Biochemist: The target is N-(5'-phosphoribosyl)anthranilate isomerase from Bacillota: MKIKICGLCREEEIAAVNEVQPDYIGFVFAQGSRRYVDPRRAALLKQGLSKEVAAVGVFTDAPLEQILQLVYGKVIDVVQLHGNETLEFAEDLKCCCDVPVVKAVSMTEDTYSRDIKRWEHSCVDYLLLDSGRGGTGTAFDYGRIGSPAKPFFLAGGLTPENVAEAARQVLPYAVDMSSGVETGGRKDKEKIEKAVRRIRDVERKIR

The starting minibinder is: MSEEAFEELVEEMREAAKNGEFVVRFFRNRSGEYRIIVYFEDTNAVKLEKLDEEQFKILKELAKELEELRKKR

This is the structural model for those sequences.
């Protein structure tokens, strides 16, 4: 089972993940996000990132050319589509590059079951099932997920305290954490280390 | 694409090959359109262009030639 730490935008956060070694980190390129990182900054941060850690670019309805610039410039290793992107957009993206593509599905939308069915048969490599509970601490009914036909990231409201239980119940391909590993709006190395350790313990036990 | 834009792209690719590397990818999209992506490492610029069939063939041969010249350096 893999773990992703999303919303990195500082050198000290890169240094923390280099020591802890999650499987993925996320750079957010949606300008409305408080975790937004401009492409030039992300390139510098990527240069300091351990080569064992994959960088995921997170986009919300971004132009194809913007995504490709970051892929070809080797700023990101994976593309996450977190907006209202169409199946056709994802197909065009897969024609243009060979990196894995993740499509986020909002579990708070009434259409979530249909959206899972649509995207699990698409050209994307992974789903990301987003509970929309980031930073709230409220439980999400994981029974609503069912059994998607594609591997998926489980996101939303995950903390070092709840991630192991969520992972055991859902058995996702990966967990995705952002605000749940922050202190004062910044990534907290001790929280990241705890979360990674908890997921490595789950992985070892479910072998 | 226009003849003028096509000739400009050819010149850009030749110039990039002299000074550094570039990445090129040729494909047909779902609508059957001939497309090229060129990434220029020195400027960190990407171009995504639609080609007609003749332009597509010419650029594929050009990219092959430029790669062979790079190997000889």
């Amino acid at each position: 089972m893999k773990i992703k730490i999303c919303g990195l935008c500082r050198e000290e956060e890169i240094a923390a993940v280099n020591e802890v070694q999650p499987d993925y980190i996320g750079f957010v390129f949606a300008q409305g996000s408080r975790r937004y990182v401009d492409p030039r900054r992300a390139a510098l941060l990527k240069q300091g990132l351990s080569k064992e850690v994959a960088a995921v670019g997170v986009f919300t309805d971004a132009p194809l050319e913007q995504i490709l610039q970051l892929v070809y410039g080797k700023v990101i290793d994976v593309v996450q589509l977190h907006g209202n992107e169409t199946l056709e957009f994802a197909e065009d993206l897969k024609c243009c590059c060979d990196v894995p593509v993740v499509k986020a599905v909002s579990m708070t939308e009434d259409t979530y079951s249909r959206d899972i069915k649509r995207w699990e048969h698409s050209c994307v490599d992974y789903l990301l099932l987003d509970s929309g509970r980031g930073g709230t601490g409220t439980a999400f009914d994981y029974g609503r997920i069912g059994s998607p036909a594609k591997p998926f990231f489980l996101a939303g409201g995950l903390t070092p305290e709840n991630v192991a239980e969520a992972a055991r119940q859902v058995l996702p391909y990966a967990v995705d954490m952002s605000s749940g590993v922050e202190t004062g709006g910044r990534k907290d190395k001790e929280k990241i280390e705890k979360a990674v350790r908890r997921i490595r313990d789950v992985e070892r036990k479910i072998r | 694409m226009s003849e003028e834009a096509f000739e400009e792209l050819v010149e850009e690719m030749r110039e990039a090959a002299k000074n550094g590397e570039f990445v090129v990818r040729f494909f047909r999209n779902r609508s059957g359109e001939y497309r090229i992506i060129v990434y220029f490492e020195d400027t960190n610029a990407v171009k995504l262009e639609k080609l007609d069939e003749e332009q597509f063939k010419i650029l594929k041969e050009l990219a092959k030639e430029l790669e062979e010249l790079r190997k000889k350096r």

Structural biologist: However plausible, the structures and binding effects here are all computed, not measured.

Biochemist: Consider L48K, on the binder's third strand, where Leu48 touches target Leu64 and Glu65. Does it raise, lower, or preserve binding?

Structural biologist: It lowers predicted binding sharply. Lysine keeps Glu65 but loses Leu64, suggesting that the hydrophobic contact matters. Elsewhere, binder Arg25 loses a hydrogen bond and binder Tyr39 leaves target Gly73.

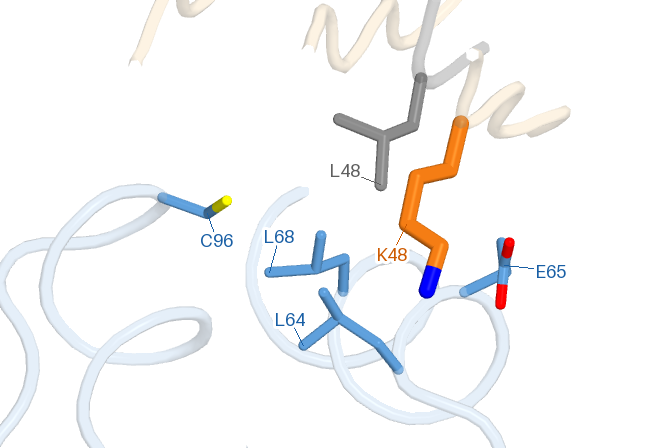
L48K near target Leu64 and Glu65, with the old side chain gray, the new one orange and target residues blue. Only one of the repeated predictions is pictured each time, with dashes for its possible hydrogen bonds; the text follows the consensus of the predictions, so the two can differ.

Biochemist: On that strand, Asn44 hydrogen-bonds through its backbone to target Gln69. Would N44Q strengthen the grip?

Structural biologist: No, modelled binding stays roughly where it was, so the parent stays. Glutamine keeps the bond, presumably because it needs only the backbone.

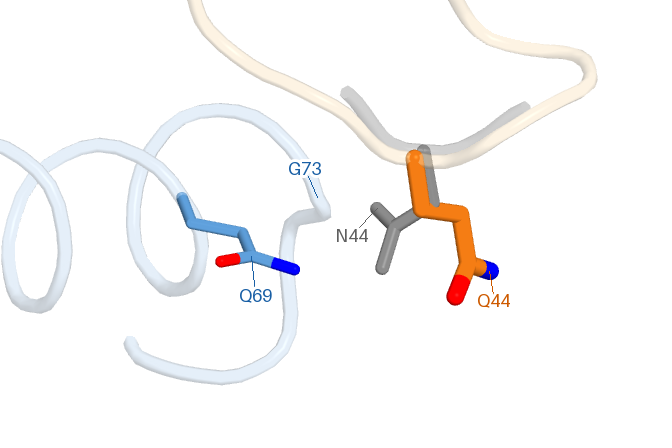
N44Q near target Gln69 and Gly73.

Biochemist: Arg25, on the binder's first strand, touches target Cys96 and Cys97, hydrogen-bonds to the Cys95 backbone and forms a salt bridge with Asp98. Suppose R25I were present. Would this be a poorer binder?

Structural biologist: Yes, a much poorer one by prediction. No reliable bound arrangement emerges, perhaps because isoleucine can supply neither polar interaction.

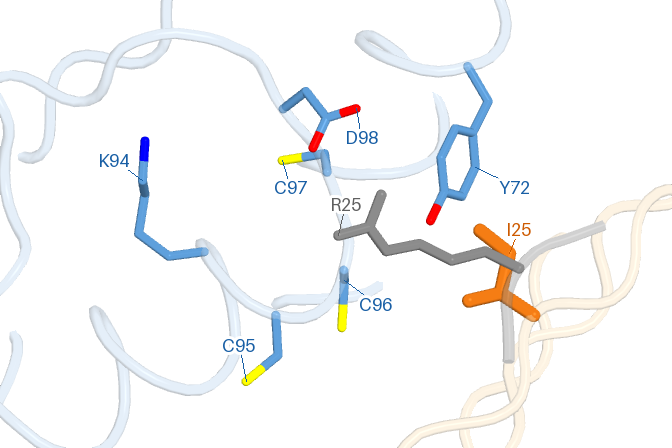
R25I near target Cys95, Cys96, Cys97 and Asp98.

Biochemist: Tyr39, on the binder's second strand, rests against target Tyr72 and Gly73. Is Y39K an upgrade over the parent?

Structural biologist: No, it's a large predicted downgrade, with no dependable placement on the target. A flexible, charged chain probably cannot replace the ring against this helix.

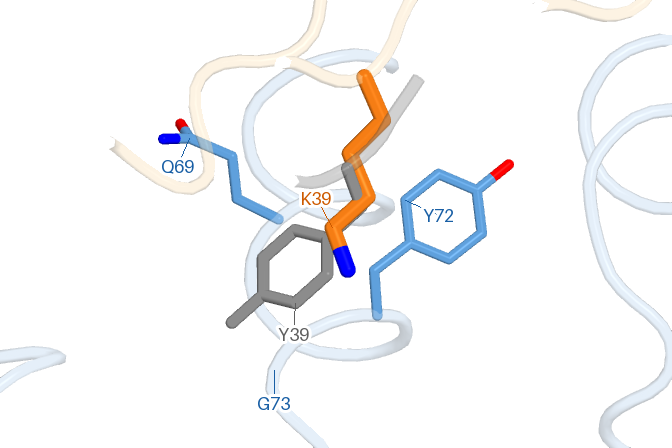
Y39K near target Tyr72 and Gly73.

Biochemist: Is the Y39E mutant, with an acid replacing that ring, an improvement?

Structural biologist: No, it's a long step backward in the predictions, and docking is again uncertain. Both charges fare badly, which points to the missing ring.

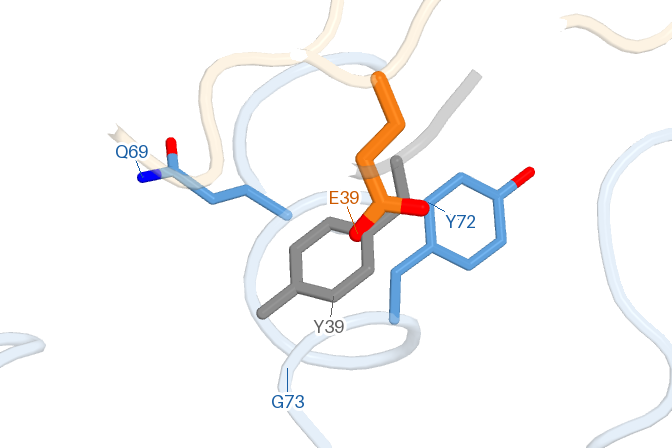
Y39E near target Tyr72 and Gly73.

Biochemist: Consider R25D, reversing the charge that pairs with target Asp98. Does it raise, lower, or preserve binding?

Structural biologist: It lowers computed binding. Aspartate gives up arginine's contacts but hydrogen-bonds to target Tyr72, which may explain why it costs less than isoleucine.

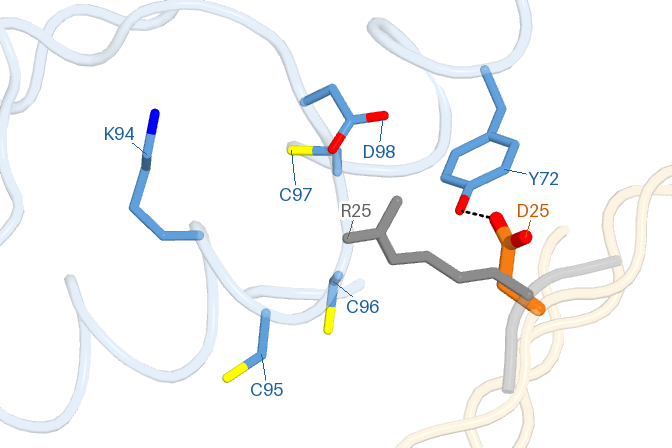
R25D near target Tyr72 and Asp98.

Biochemist: Ile37, on the binder's second strand, lies against target Tyr72 and Cys96. Would I37E strengthen the grip?

Structural biologist: No, the predicted grip weakens greatly, leaving no trustworthy complex. Burying a charge against those largely nonpolar side chains is probably costly.

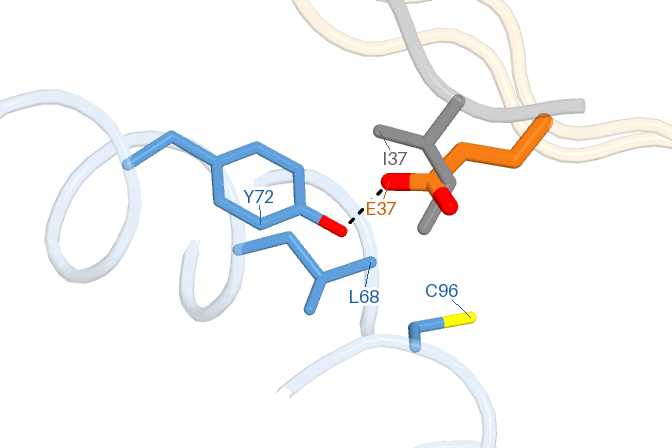
I37E near target Leu68, Tyr72 and Cys96.

Biochemist: Suppose Y39F were present, removing the hydroxyl from the ring that meets target Tyr72 and Gly73. Would this be a poorer binder?

Structural biologist: No, it's predicted to be about as good, and the parent stays. Phenylalanine keeps both contacts, while binder Val46 also reaches target Glu65. The hydroxyl looks dispensable.

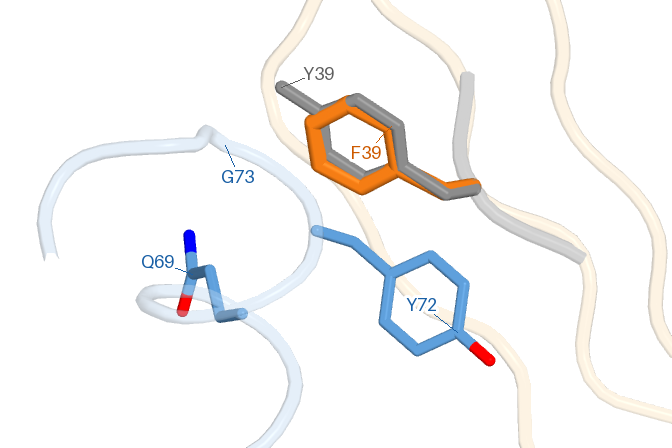
Y39F near target Tyr72 and Gly73.

Biochemist: Ser31, in a binder loop, has no lasting contact with the target. Is S31R an upgrade?

Structural biologist: Yes, it's a predicted upgrade, and this mutant becomes the parent. Arginine forms salt bridges with target Glu88 and Asp92. Its length and positive charge likely let it engage an acidic patch beyond serine's reach.

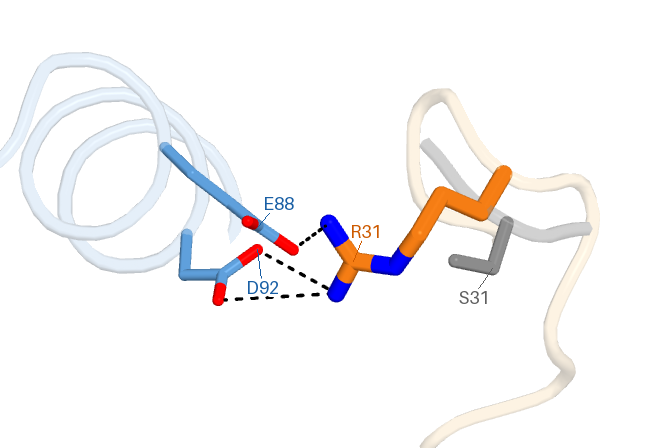
S31R near target Glu88 and Asp92.

Biochemist: Is the Y39V mutant, shrinking the side chain against target Tyr72 and Gly73, an improvement over this new parent?

Structural biologist: No, modelled binding takes a big step backward. Valine touches only Tyr72, binder Val23 loses that same residue, and binder Asn44 loses its bond to target Gln69. Hydrophobicity without the ring's size seems insufficient.

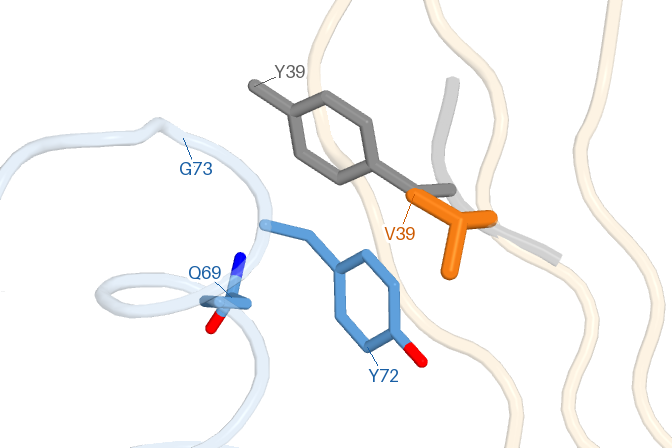
Y39V near target Gln69, Tyr72 and Gly73.

Biochemist: Consider N44L, where the binder's backbone bonds to target Gln69. Does it raise, lower, or preserve binding?

Structural biologist: It lowers predicted binding. The bond survives, so the contacts don't explain the drop. Since glutamine is tolerated, this position may prefer a polar side chain.

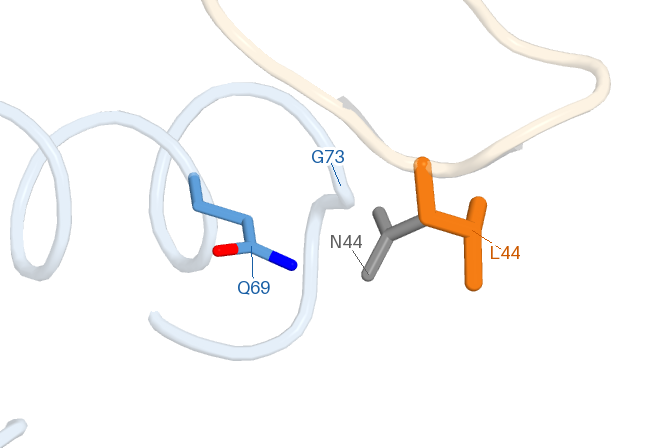
N44L near target Gln69 and Gly73.

Biochemist: With Arg31 now in the binder, would I37E, at the contact with target Tyr72 and Cys96, strengthen the grip?

Structural biologist: No, the expected grip again weakens severely, with no reliable docking. The added arginine apparently cannot offset a charge in this nonpolar spot.

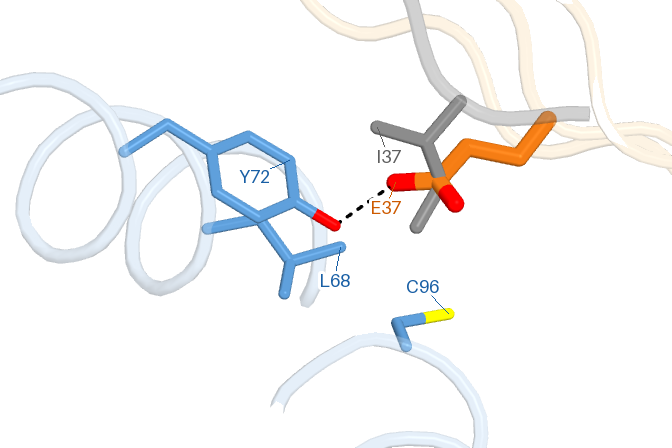
I37E near target Leu68, Tyr72 and Cys96.

Biochemist: Asn29, on the binder's first strand, only grazes target Cys95. Suppose N29E were present. Would this be a poorer binder?

Structural biologist: Yes, far poorer as modelled. Glutamate finds no stable partner. Binder Arg35 gains a salt bridge to target Asp92 and binder Ile37 reaches target Leu68, but binder Val23 loses target Tyr72, and binder Arg25 lets go of target Cys95 and Cys96. Repulsion from the acidic helix may shift the binder.

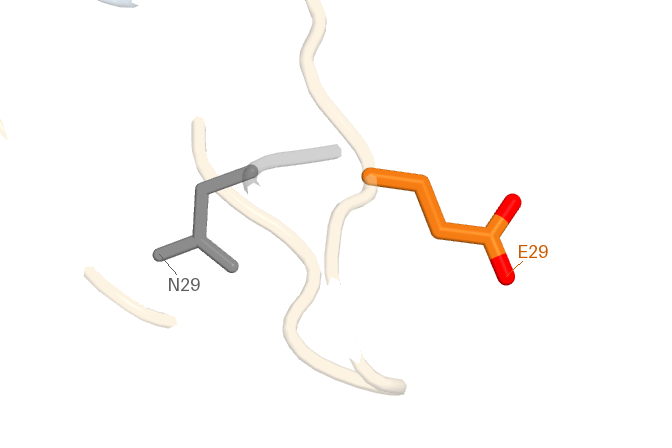
N29E with the old binder overlaid on the new pose, and no target residue close enough to draw.

Biochemist: Val46, on the binder's third strand, contacts target Leu68 and Gln69. Is V46P an upgrade?

Structural biologist: No, it's a steep predicted downgrade. Proline keeps both contacts, while binder Ile37 trades target Cys96 for Leu68. With its constrained backbone and no amide hydrogen, proline probably distorts the strand.

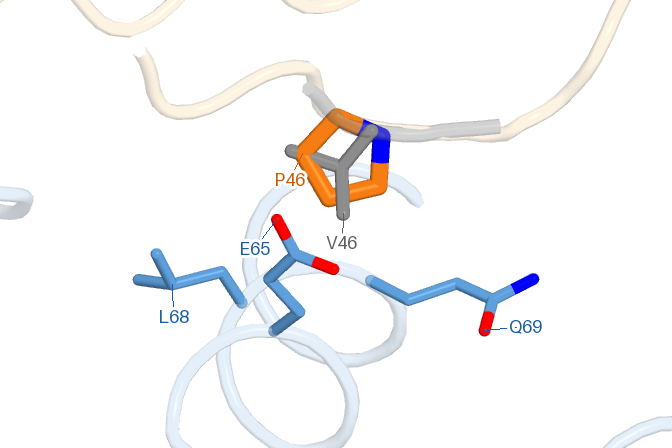
V46P near target Glu65, Leu68 and Gln69.

Biochemist: Is the Y39F mutant, again changing the ring against target Tyr72 and Gly73, an improvement over the current parent?

Structural biologist: No, it's computed to be on par and isn't carried forward. Both contacts persist, again suggesting that the ring is what counts.

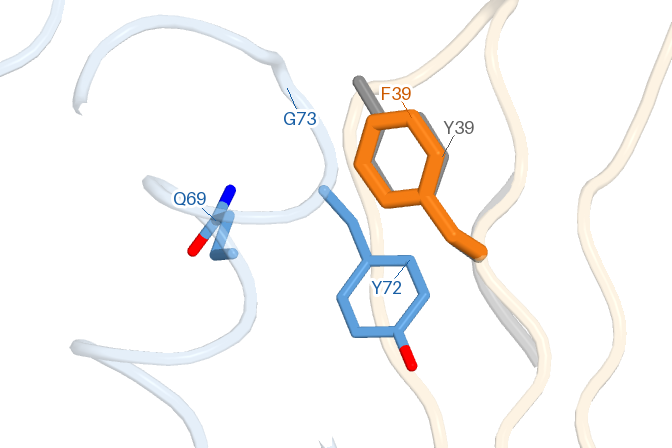
Y39F near target Gln69, Tyr72 and Gly73.

Biochemist: Consider F27L, on the binder's first strand, where Phe27 covers target Cys95 and Cys96. Does it raise, lower, or preserve binding?

Structural biologist: It lowers expected binding. Leucine still touches both cysteines, so the contacts give no clear reason, though a broad ring may fit them better.

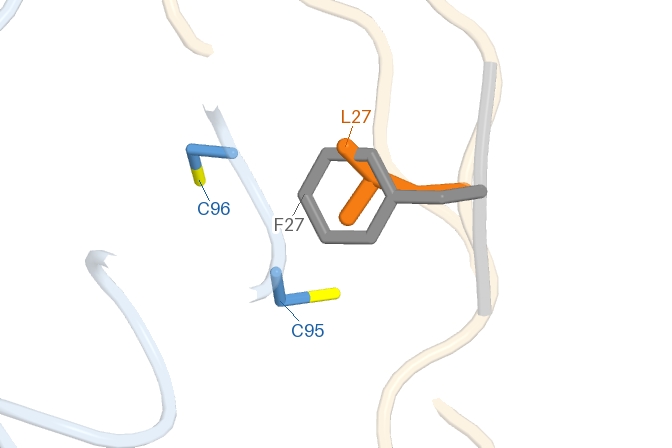
F27L near target Cys95 and Cys96.

Biochemist: Would I37M, replacing the isoleucine against target Tyr72 and Cys96, strengthen the grip?

Structural biologist: Yes, it greatly strengthens predicted binding, and this mutant becomes the parent. Methionine keeps both partners, and binder Phe27 gains target Asp92. Binder Arg31 loses its bridge to that aspartate, binder Arg30 stops resting against target Glu91, and binder Tyr39 leaves target Gly73. Those exchanges don't obviously explain the gain, but an unbranched, flexible hydrophobic chain may fit more snugly.

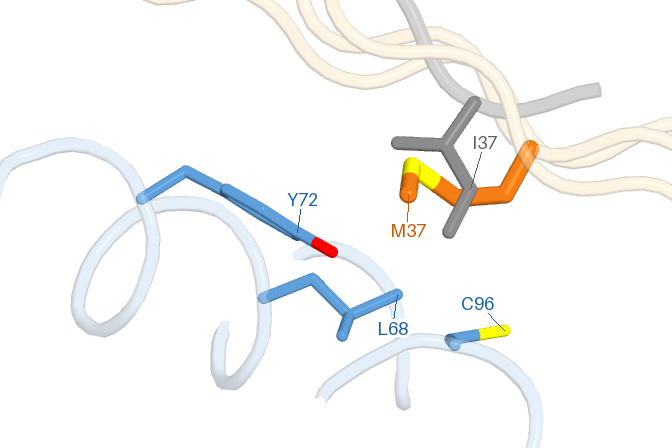
I37M near target Leu68, Tyr72 and Cys96.

Biochemist: Which design is best overall?

Structural biologist: The one with the replacements S31R and I37M, predicted to bind far better than the start: MSEEAFEELVEEMREAAKNGEFVVRFFRNRRGEYRIMVYFEDTNAVKLEKLDEEQFKILKELAKELEELRKKR

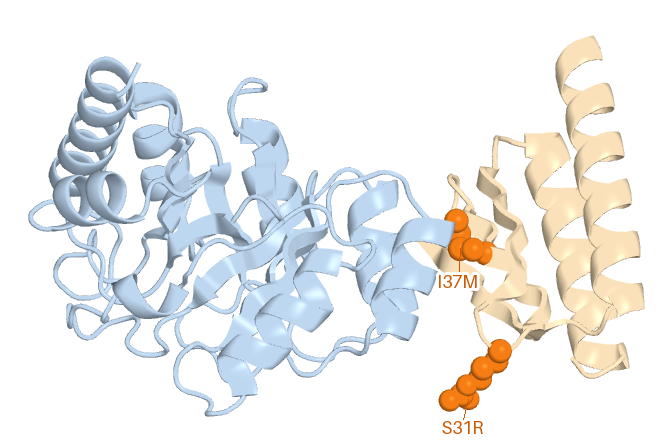
The final complex, with the target pale blue, the binder pale orange and the side chains changed by S31R and I37M as orange spheres.

Biochemist: What does this target want from a binder?

Structural biologist: The predictions favor strands laying nonpolar side chains across the target's helices. On the binder, that means methionine at 37 against target Tyr72 and Cys96, tyrosine or phenylalanine at 39 against Tyr72, and phenylalanine at 27 over Cys95 and Cys96. Binder Val46 and Leu48 extend that surface to target Leu68 and Leu64.

Around it, they favor binder arginines at 25, 30 and 31, pairing with target Asp98, Glu91 and Glu88 respectively, though no mutant tests position 30. An amide side chain suits binder position 44.

They disfavor charge in place of the binder's nonpolar contacts at 37, 39 and 48, smaller aliphatic residues in place of its rings, loss of its Arg25, an acid at 29, leucine at 44 and proline at 46.